Side-chain changes in a minibinder against an NlpC/P60 protein

The target is an NlpC/P60 domain-containing protein from Pseudomonadota.

Target sequence: MNAGNRGLSALSLALLLSACGSLPEQAAQPPAGTPAEQPAAKPASAGRIQLADDTHAQDAVIYALGLIGNHYQFGGRNPDSGLDCSGMVSWIYEQVAGVRLPHNAAQIAKIARPIDRSALAPGDLVFFNTNGTPHSHMGIYAGEGRFIHAPSTRGKYVRTDRLDSGWFAARISGLRTLRREG

Starting binder sequence: MTKEEHKEFVEELRPIVHKLLKIIHTTIEAIEKNAGHLEEGQKIVKDLIKIRKALYKIYFKMKN

Structure prediction before any mutation:
Amino acid sequence: MNAGNRGLSALSLALLLSACGSLPEQAAQPPAGTPAEQPAAKPASAGRIQLADDTHAQDAVIYALGLIGNHYQFGGRNPDSGLDCSGMVSWIYEQVAGVRLPHNAAQIAKIARPIDRSALAPGDLVFFNTNGTPHSHMGIYAGEGRFIHAPSTRGKYVRTDRLDSGWFAARISGLRTLRREG
Amino acid sequence: MTKEEHKEFVEELRPIVHKLLKIIHTTIEAIEKNAGHLEEGQKIVKDLIKIRKALYKIYFKMKN
């Protein structure tokens, strides 16, 4: 289901709607639209989704940078599977592009087009094997070898980590994009 | 503003906001690493976090 959007209020139903930037102990988020909709047209490839405007990928990075330091729990009832990480990505892309992504990293990987490391650009999606299963964690590439994510139970907040060295670099399981071919 | 003028304005603004947010983020990291144990460092970090949040909220308000 890919559809629907408007520019505001993901809120959650209640609290985020004040647009005051309240920060509950759950992840705090900018005021957000209630977007959301279903696919009206078929994806460019079977089962895949593309952005209507690739500048939305740049906006996704801006939004993600704004969330750094927030405690984020959206959709995360199972932090070991990385659902919190995918909830952040899904939230961001719904807000900036009106695209509904599943709250599951492996399912997002299936609907995003794979790319080579040389094609990786800010806003693209990076996936990791953090628990023995590919695509069990994910984040948004920010450029310059960094990505933004809501880490598993130990982090509890949105932060950056290195994609080009260290613990996460050794565990990359996929690089994918929502940007248009072209 | 016309739709075209608005679009051009957002296109000019986007890379500037992106760079500012990155600078603020890396400045916060540096202060936390070097002065996070000091009350003055903690205060500066809190203020920079508020500025970062305000900046991206302003950007998305202007984009709409």

All structures here are computer models, and every effect on binding is predicted from them rather than measured.

1. Q: What does F60R, in the binder's second helix, do to the starting design?

A: The modelled interaction gets much weaker. F60 lies against target D59, I62, Y63 and V96, whereas arginine only grazes Y63. The binder shifts, and its V17, Y59 and K63 also lose packing. A charged side chain seems a poor substitute for a ring on this largely nonpolar patch.

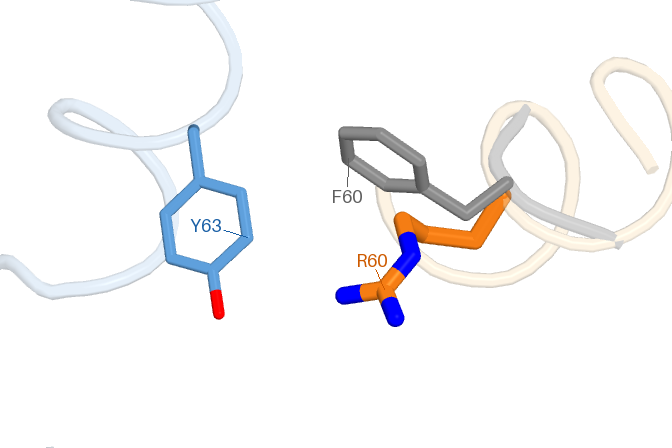
F60R near target Y63, with the old binder overlaid on the new pose, the old side chain gray, the new one orange and the target blue. Only one of the repeated predictions is pictured each time, with dashes for its possible hydrogen bonds; only those that persist from model to model count as bonds in the text.

2. Q: How does the binder fare with V17L, N34H and K63L together?

A: It comes out far behind in the prediction. Originally, binder V17 touches target I62, binder K63 forms a salt bridge with target D59, and binder N34 has no stable partner. The variant cannot be placed reliably on the target, so its contacts offer no explanation.

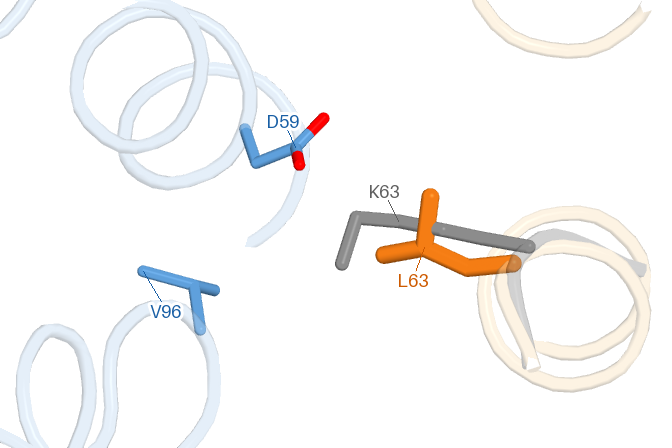
K63L beside target D59 and V96, with the variant superimposed on the earlier pose.

3. Q: What if V17L comes with E29N and K63Q?

A: The modelled interaction is much weaker, with no dependable binding position. Neutral amides cannot keep the salt bridges from binder E29 to target R146 and from binder K63 to target D59. That may matter, but so may the larger side chain at binder position 17.

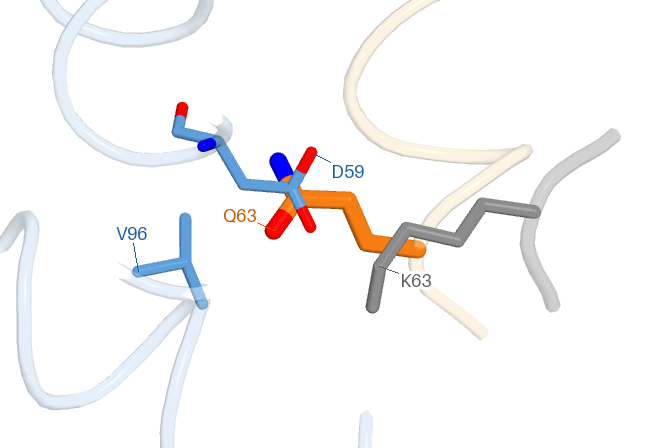
K63Q overlaid on the earlier pose, with target D59 and V96.

4. Q: Where do R52I, F60Q and K63M, all in the second helix, leave the design?

A: Far behind in the prediction. Binder R52 rests against target I68 and hydrogen-bonds to its backbone; isoleucine meets target G66 instead. Binder Q60 keeps none of the phenylalanine's steady contacts, and M63 only brushes target D59. The binder shifts, and new contacts from its first helix apparently cannot compensate.

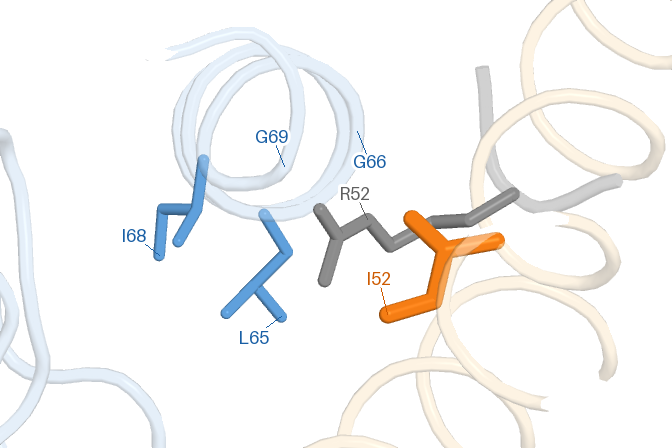
R52I among target L65, G66, I68 and G69.

5. Q: What follows from combining L21R, H25N and Y59R?

A: A much weaker modelled interaction, without a trustworthy pose. The replaced residues cover a broad stretch of the target: L21 meets I62 and L65, H25 meets I68 and T160, and Y59 meets D59 and I62. Bringing charges toward the nonpolar target I62 is plausibly costly, though no change is tested separately.

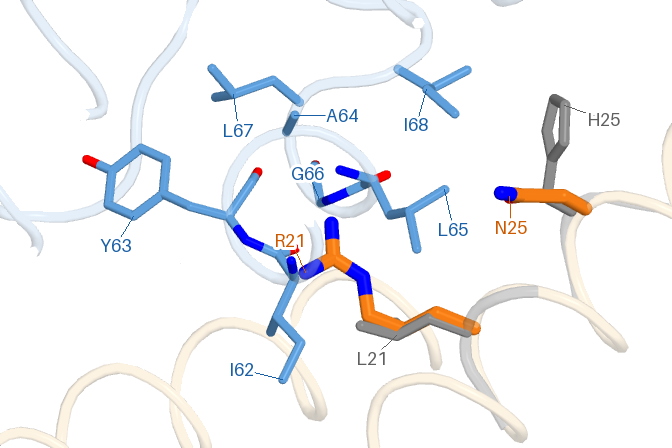
L21R and H25N superimposed on the earlier pose, along target residues I62 to I68.

6. Q: How do L21M, R52Y and K57L compare with the best design so far?

A: They fall far behind in the prediction. Beforehand, binder L21 contacts target I62 and L65, binder R52 contacts target I68, and binder K57 contacts target P31. The model finds no convincing arrangement for the variant, so the cause stays open.

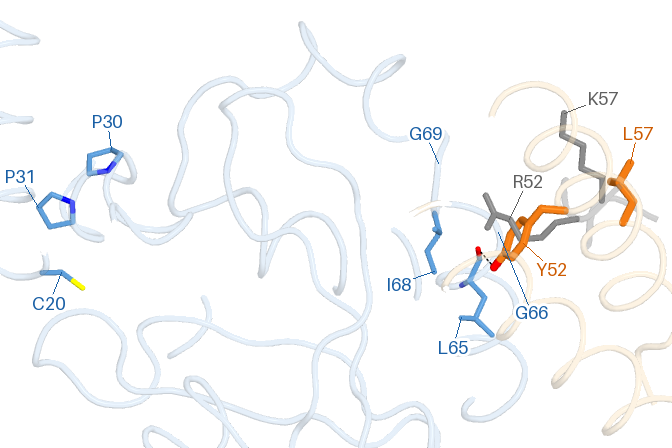
R52Y and K57L with target residues including P30, P31, G66 and I68.

7. Q: What does R14L, in the first helix, do alone?

A: It greatly weakens the modelled interaction. Arginine lies along target T55 and Q58 and pairs its charge with target D59. Leucine retains only the Q58 contact, and the binder moves. The position probably benefits from both arginine's reach and its positive charge.

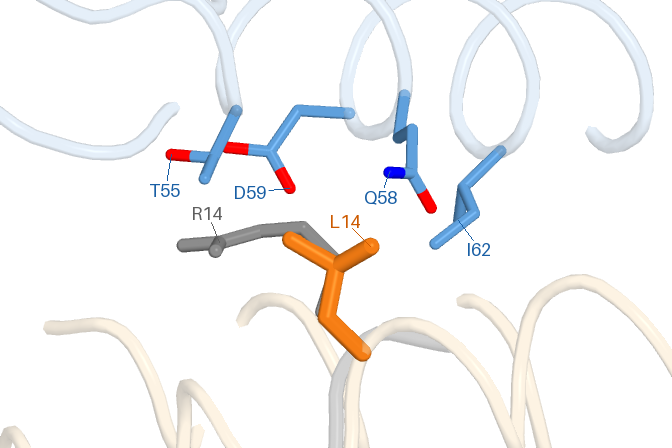
R14L with target T55, Q58, D59 and I62, the old binder overlaid on the new pose.

8. Q: And N64Q, at the binder's C-terminus?

A: The prediction is about level. Although the pose shifts, neither amide makes a lasting contact with the target, which probably explains why the extra length matters so little. The change is not kept.

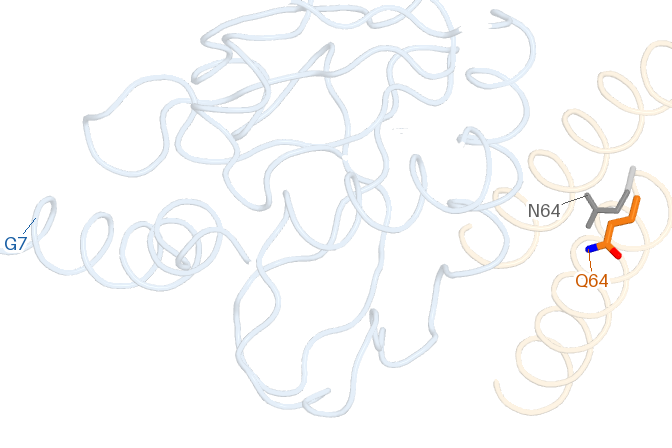
N64Q shown with target G7.

9. Q: What is the effect of R14F, R52K and F60Y together?

A: The variant finishes far behind in the prediction. Binder F14 touches target Q58, V61 and I62 but gives up the salt bridge to D59. Binder K52 keeps the backbone hydrogen bond to target I68 without the packing. Binder Y60 adds hydrogen bonds to the target backbone but loses V96. The missing salt bridge is one suspect, given R14L.

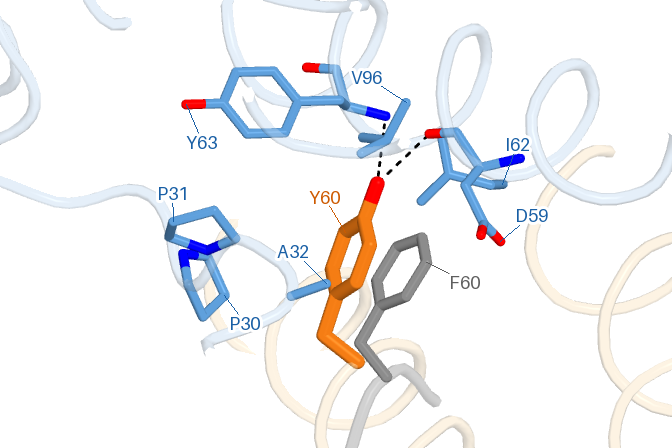
F60Y with target residues including D59, I62, Y63 and V96.

10. Q: Suppose the binder carries E29W, Y56T and Y59R?

A: The modelled interaction becomes much weaker, and the binder's placement is uncertain. Tryptophan removes the charge facing target R146, while the other changes remove rings that lie on target P30 and G66, and on D59 and I62. Their separate costs cannot be told apart.

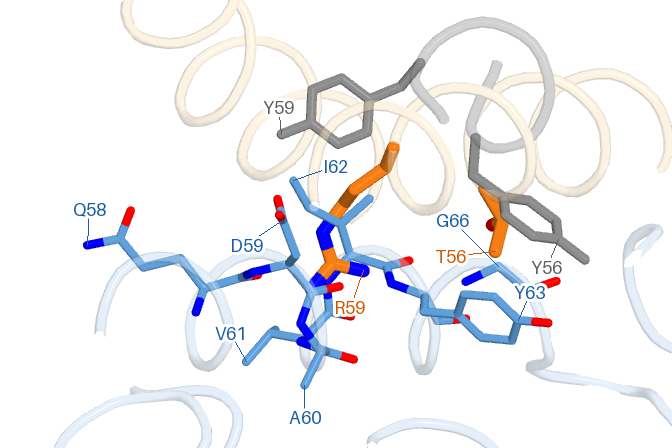
Y56T and Y59R overlaid on the earlier pose, near target D59, I62, Y63 and G66.

11. Q: What happens with K63L by itself?

A: The modelled interaction gets weaker. Lysine both lies against target D59 and forms a salt bridge with it, whereas leucine hardly reaches it. As with R14L, removing a positive charge beside this aspartate appears costly. The starting design remains the best so far.

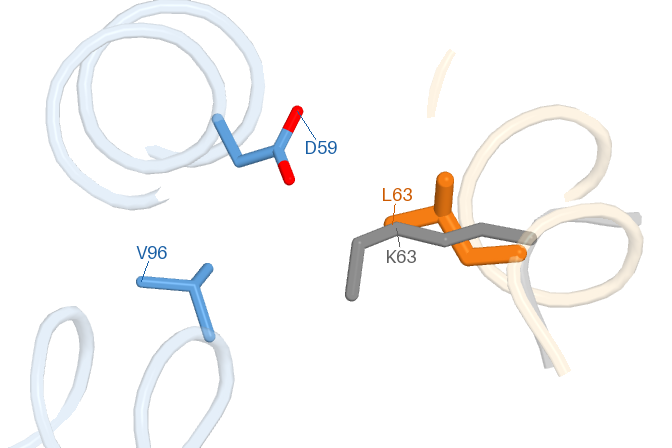
K63L next to target D59 and V96.

12. Q: How does K22M, in the first helix, fare?

A: It comes out far ahead in the prediction and becomes the best design so far. Lysine's salt bridge with target E144 gives way to methionine packing against L65, A142 and E144, suggesting that this spot suits a flexible nonpolar chain. The binder shifts, and its H18 gains contact with target P122 and a hydrogen bond to the A142 backbone. Those H18 contacts also arise in variants 4 and 9, so they do not guarantee a gain.

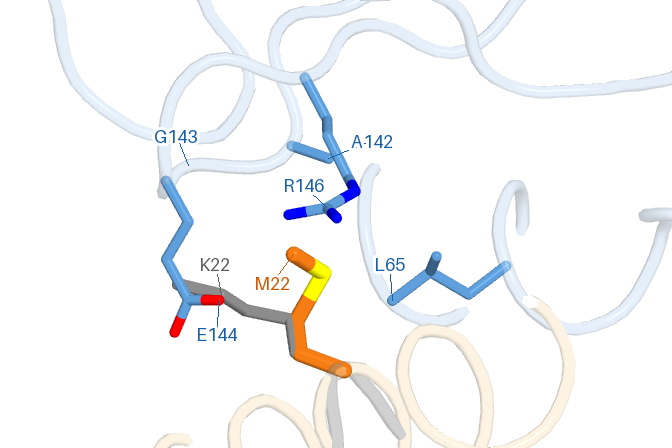
K22M with target L65, A142, G143, E144 and R146, the old binder overlaid on the new pose.

13. Q: With M22 carried forward, what does Y59Q in the second helix do?

A: The modelled interaction gets much weaker. Glutamine still hydrogen-bonds to target D59 and touches I62, but lacks the ring's packing against D59. As the pose shifts, binder K63 also loses its packing and salt bridge there. Tyrosine's bulk may help hold that neighbor in position.

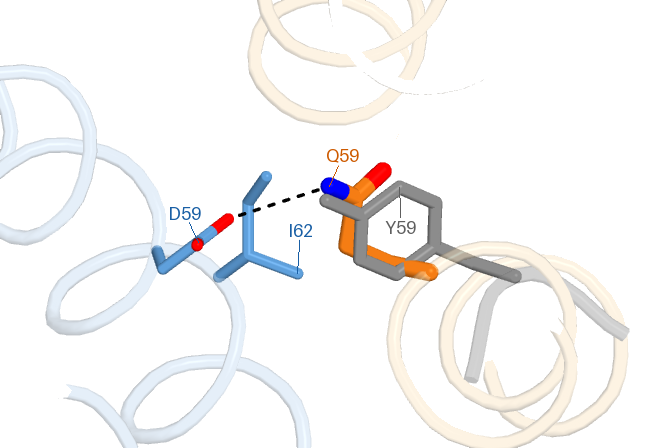
Y59Q beside target D59 and I62, with the old binder superimposed on the new pose.

14. Q: What about R14H?

A: It comes out behind in the prediction. Histidine hydrogen-bonds to the backbone of target Q58 and touches Q58 and I62, but the T55 contact and D59 salt bridge disappear. Binder H18 also lets go of target Q58. A shorter, mostly neutral ring seems unable to replace arginine fully.

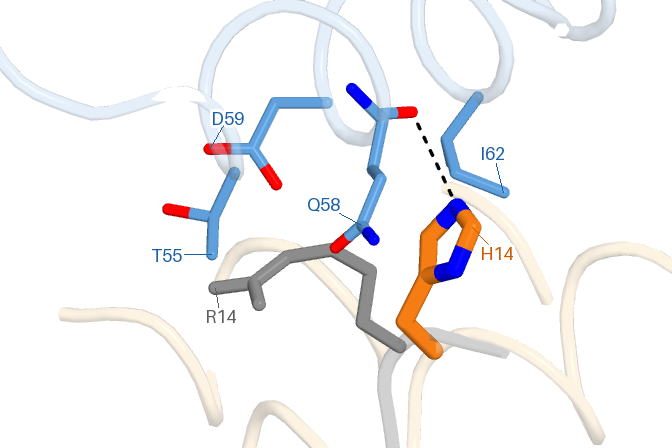
R14H among target T55, Q58, D59 and I62.

15. Q: How does the design respond to E29D, in the first helix?

A: The modelled interaction stays about the same, and E29 is retained. The shorter aspartate preserves the salt bridge with target R146 but drops the hydrogen bond to T160. This suggests that the hydrogen bond is dispensable while the charge pair remains.

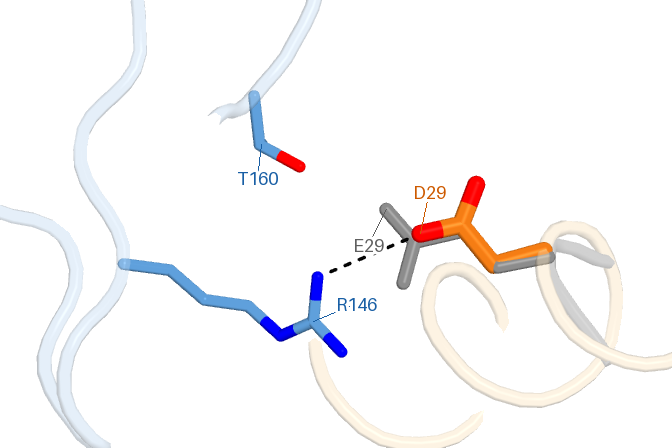
E29D with target R146 and T160, the old binder overlaid on the new pose.

16. Q: What comes of P15E, M22F and R52Q together?

A: The variant lands far behind the best design so far in the prediction. Binder F22 reaches target G143 and R146 but leaves L65. Binder Q52 hydrogen-bonds to the backbone of target L65 and abandons I68, while binder E15 loses proline's faint touch on target Q58. Lost nonpolar packing could be responsible, but no single change can be blamed.

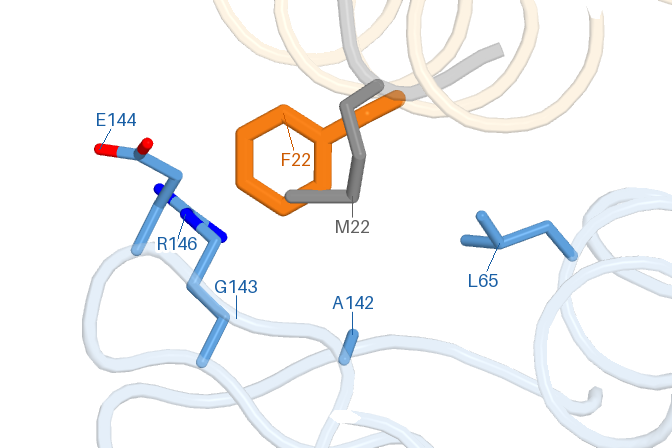
M22F among target L65, A142, G143, E144 and R146.

17. Q: What do V45A, I49A and Y56P do in the second helix?

A: The modelled interaction gets stronger, and all three are kept. In the best design so far, binder Y56 lies against target Y63 and G66; proline meets I62 and G66. Binder positions 45 and 49 have no stable target contact before or after, and binder R52 loses its backbone hydrogen bond to target I68. Proline's compact ring may fit here despite its tendency to disturb helices, but the contacts neither clearly explain the gain nor assign it to one change.

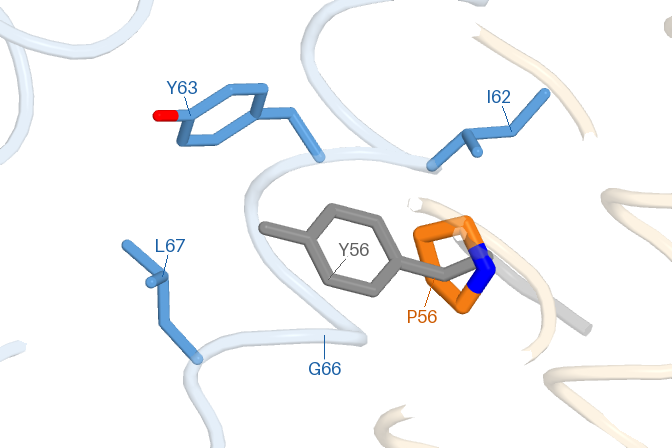
Y56P beside target I62, Y63, G66 and L67.

The best design overall is variant 17, which carries K22M, V45A, I49A and Y56P and is far ahead of the start in the prediction.

Final binder sequence: MTKEEHKEFVEELRPIVHKLLMIIHTTIEAIEKNAGHLEEGQKIAKDLAKIRKALPKIYFKMKN

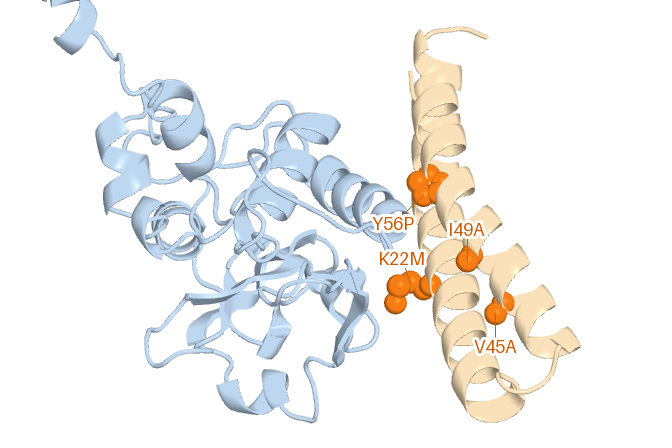
The final complex, with the target pale blue, the binder pale orange and the side chains that differ from the start as orange spheres.

The predictions favor a binder that covers the target helix around I62 and L65 with nonpolar side chains: V17, L21 and M22 from one binder helix, and the rings of Y59 and F60 from the other. Single changes support M22, Y59 and F60 most directly, while P56 is favored only as tested, alongside A45 and A49. Binder H18, H25 and R52 extend the modelled interface toward target P122, T160 and I68, though none is varied alone.

Around this core, the predictions favor long, positive side chains at binder positions 14 and 63, facing target D59, and accept either acidic residue at 29, facing target R146. They disfavor removing those positive charges or trading the rings at 59 and 60 for flexible polar chains. A salt bridge is not always the preferred contact, however: at binder position 22, the predictions favor methionine packing over a charge pair.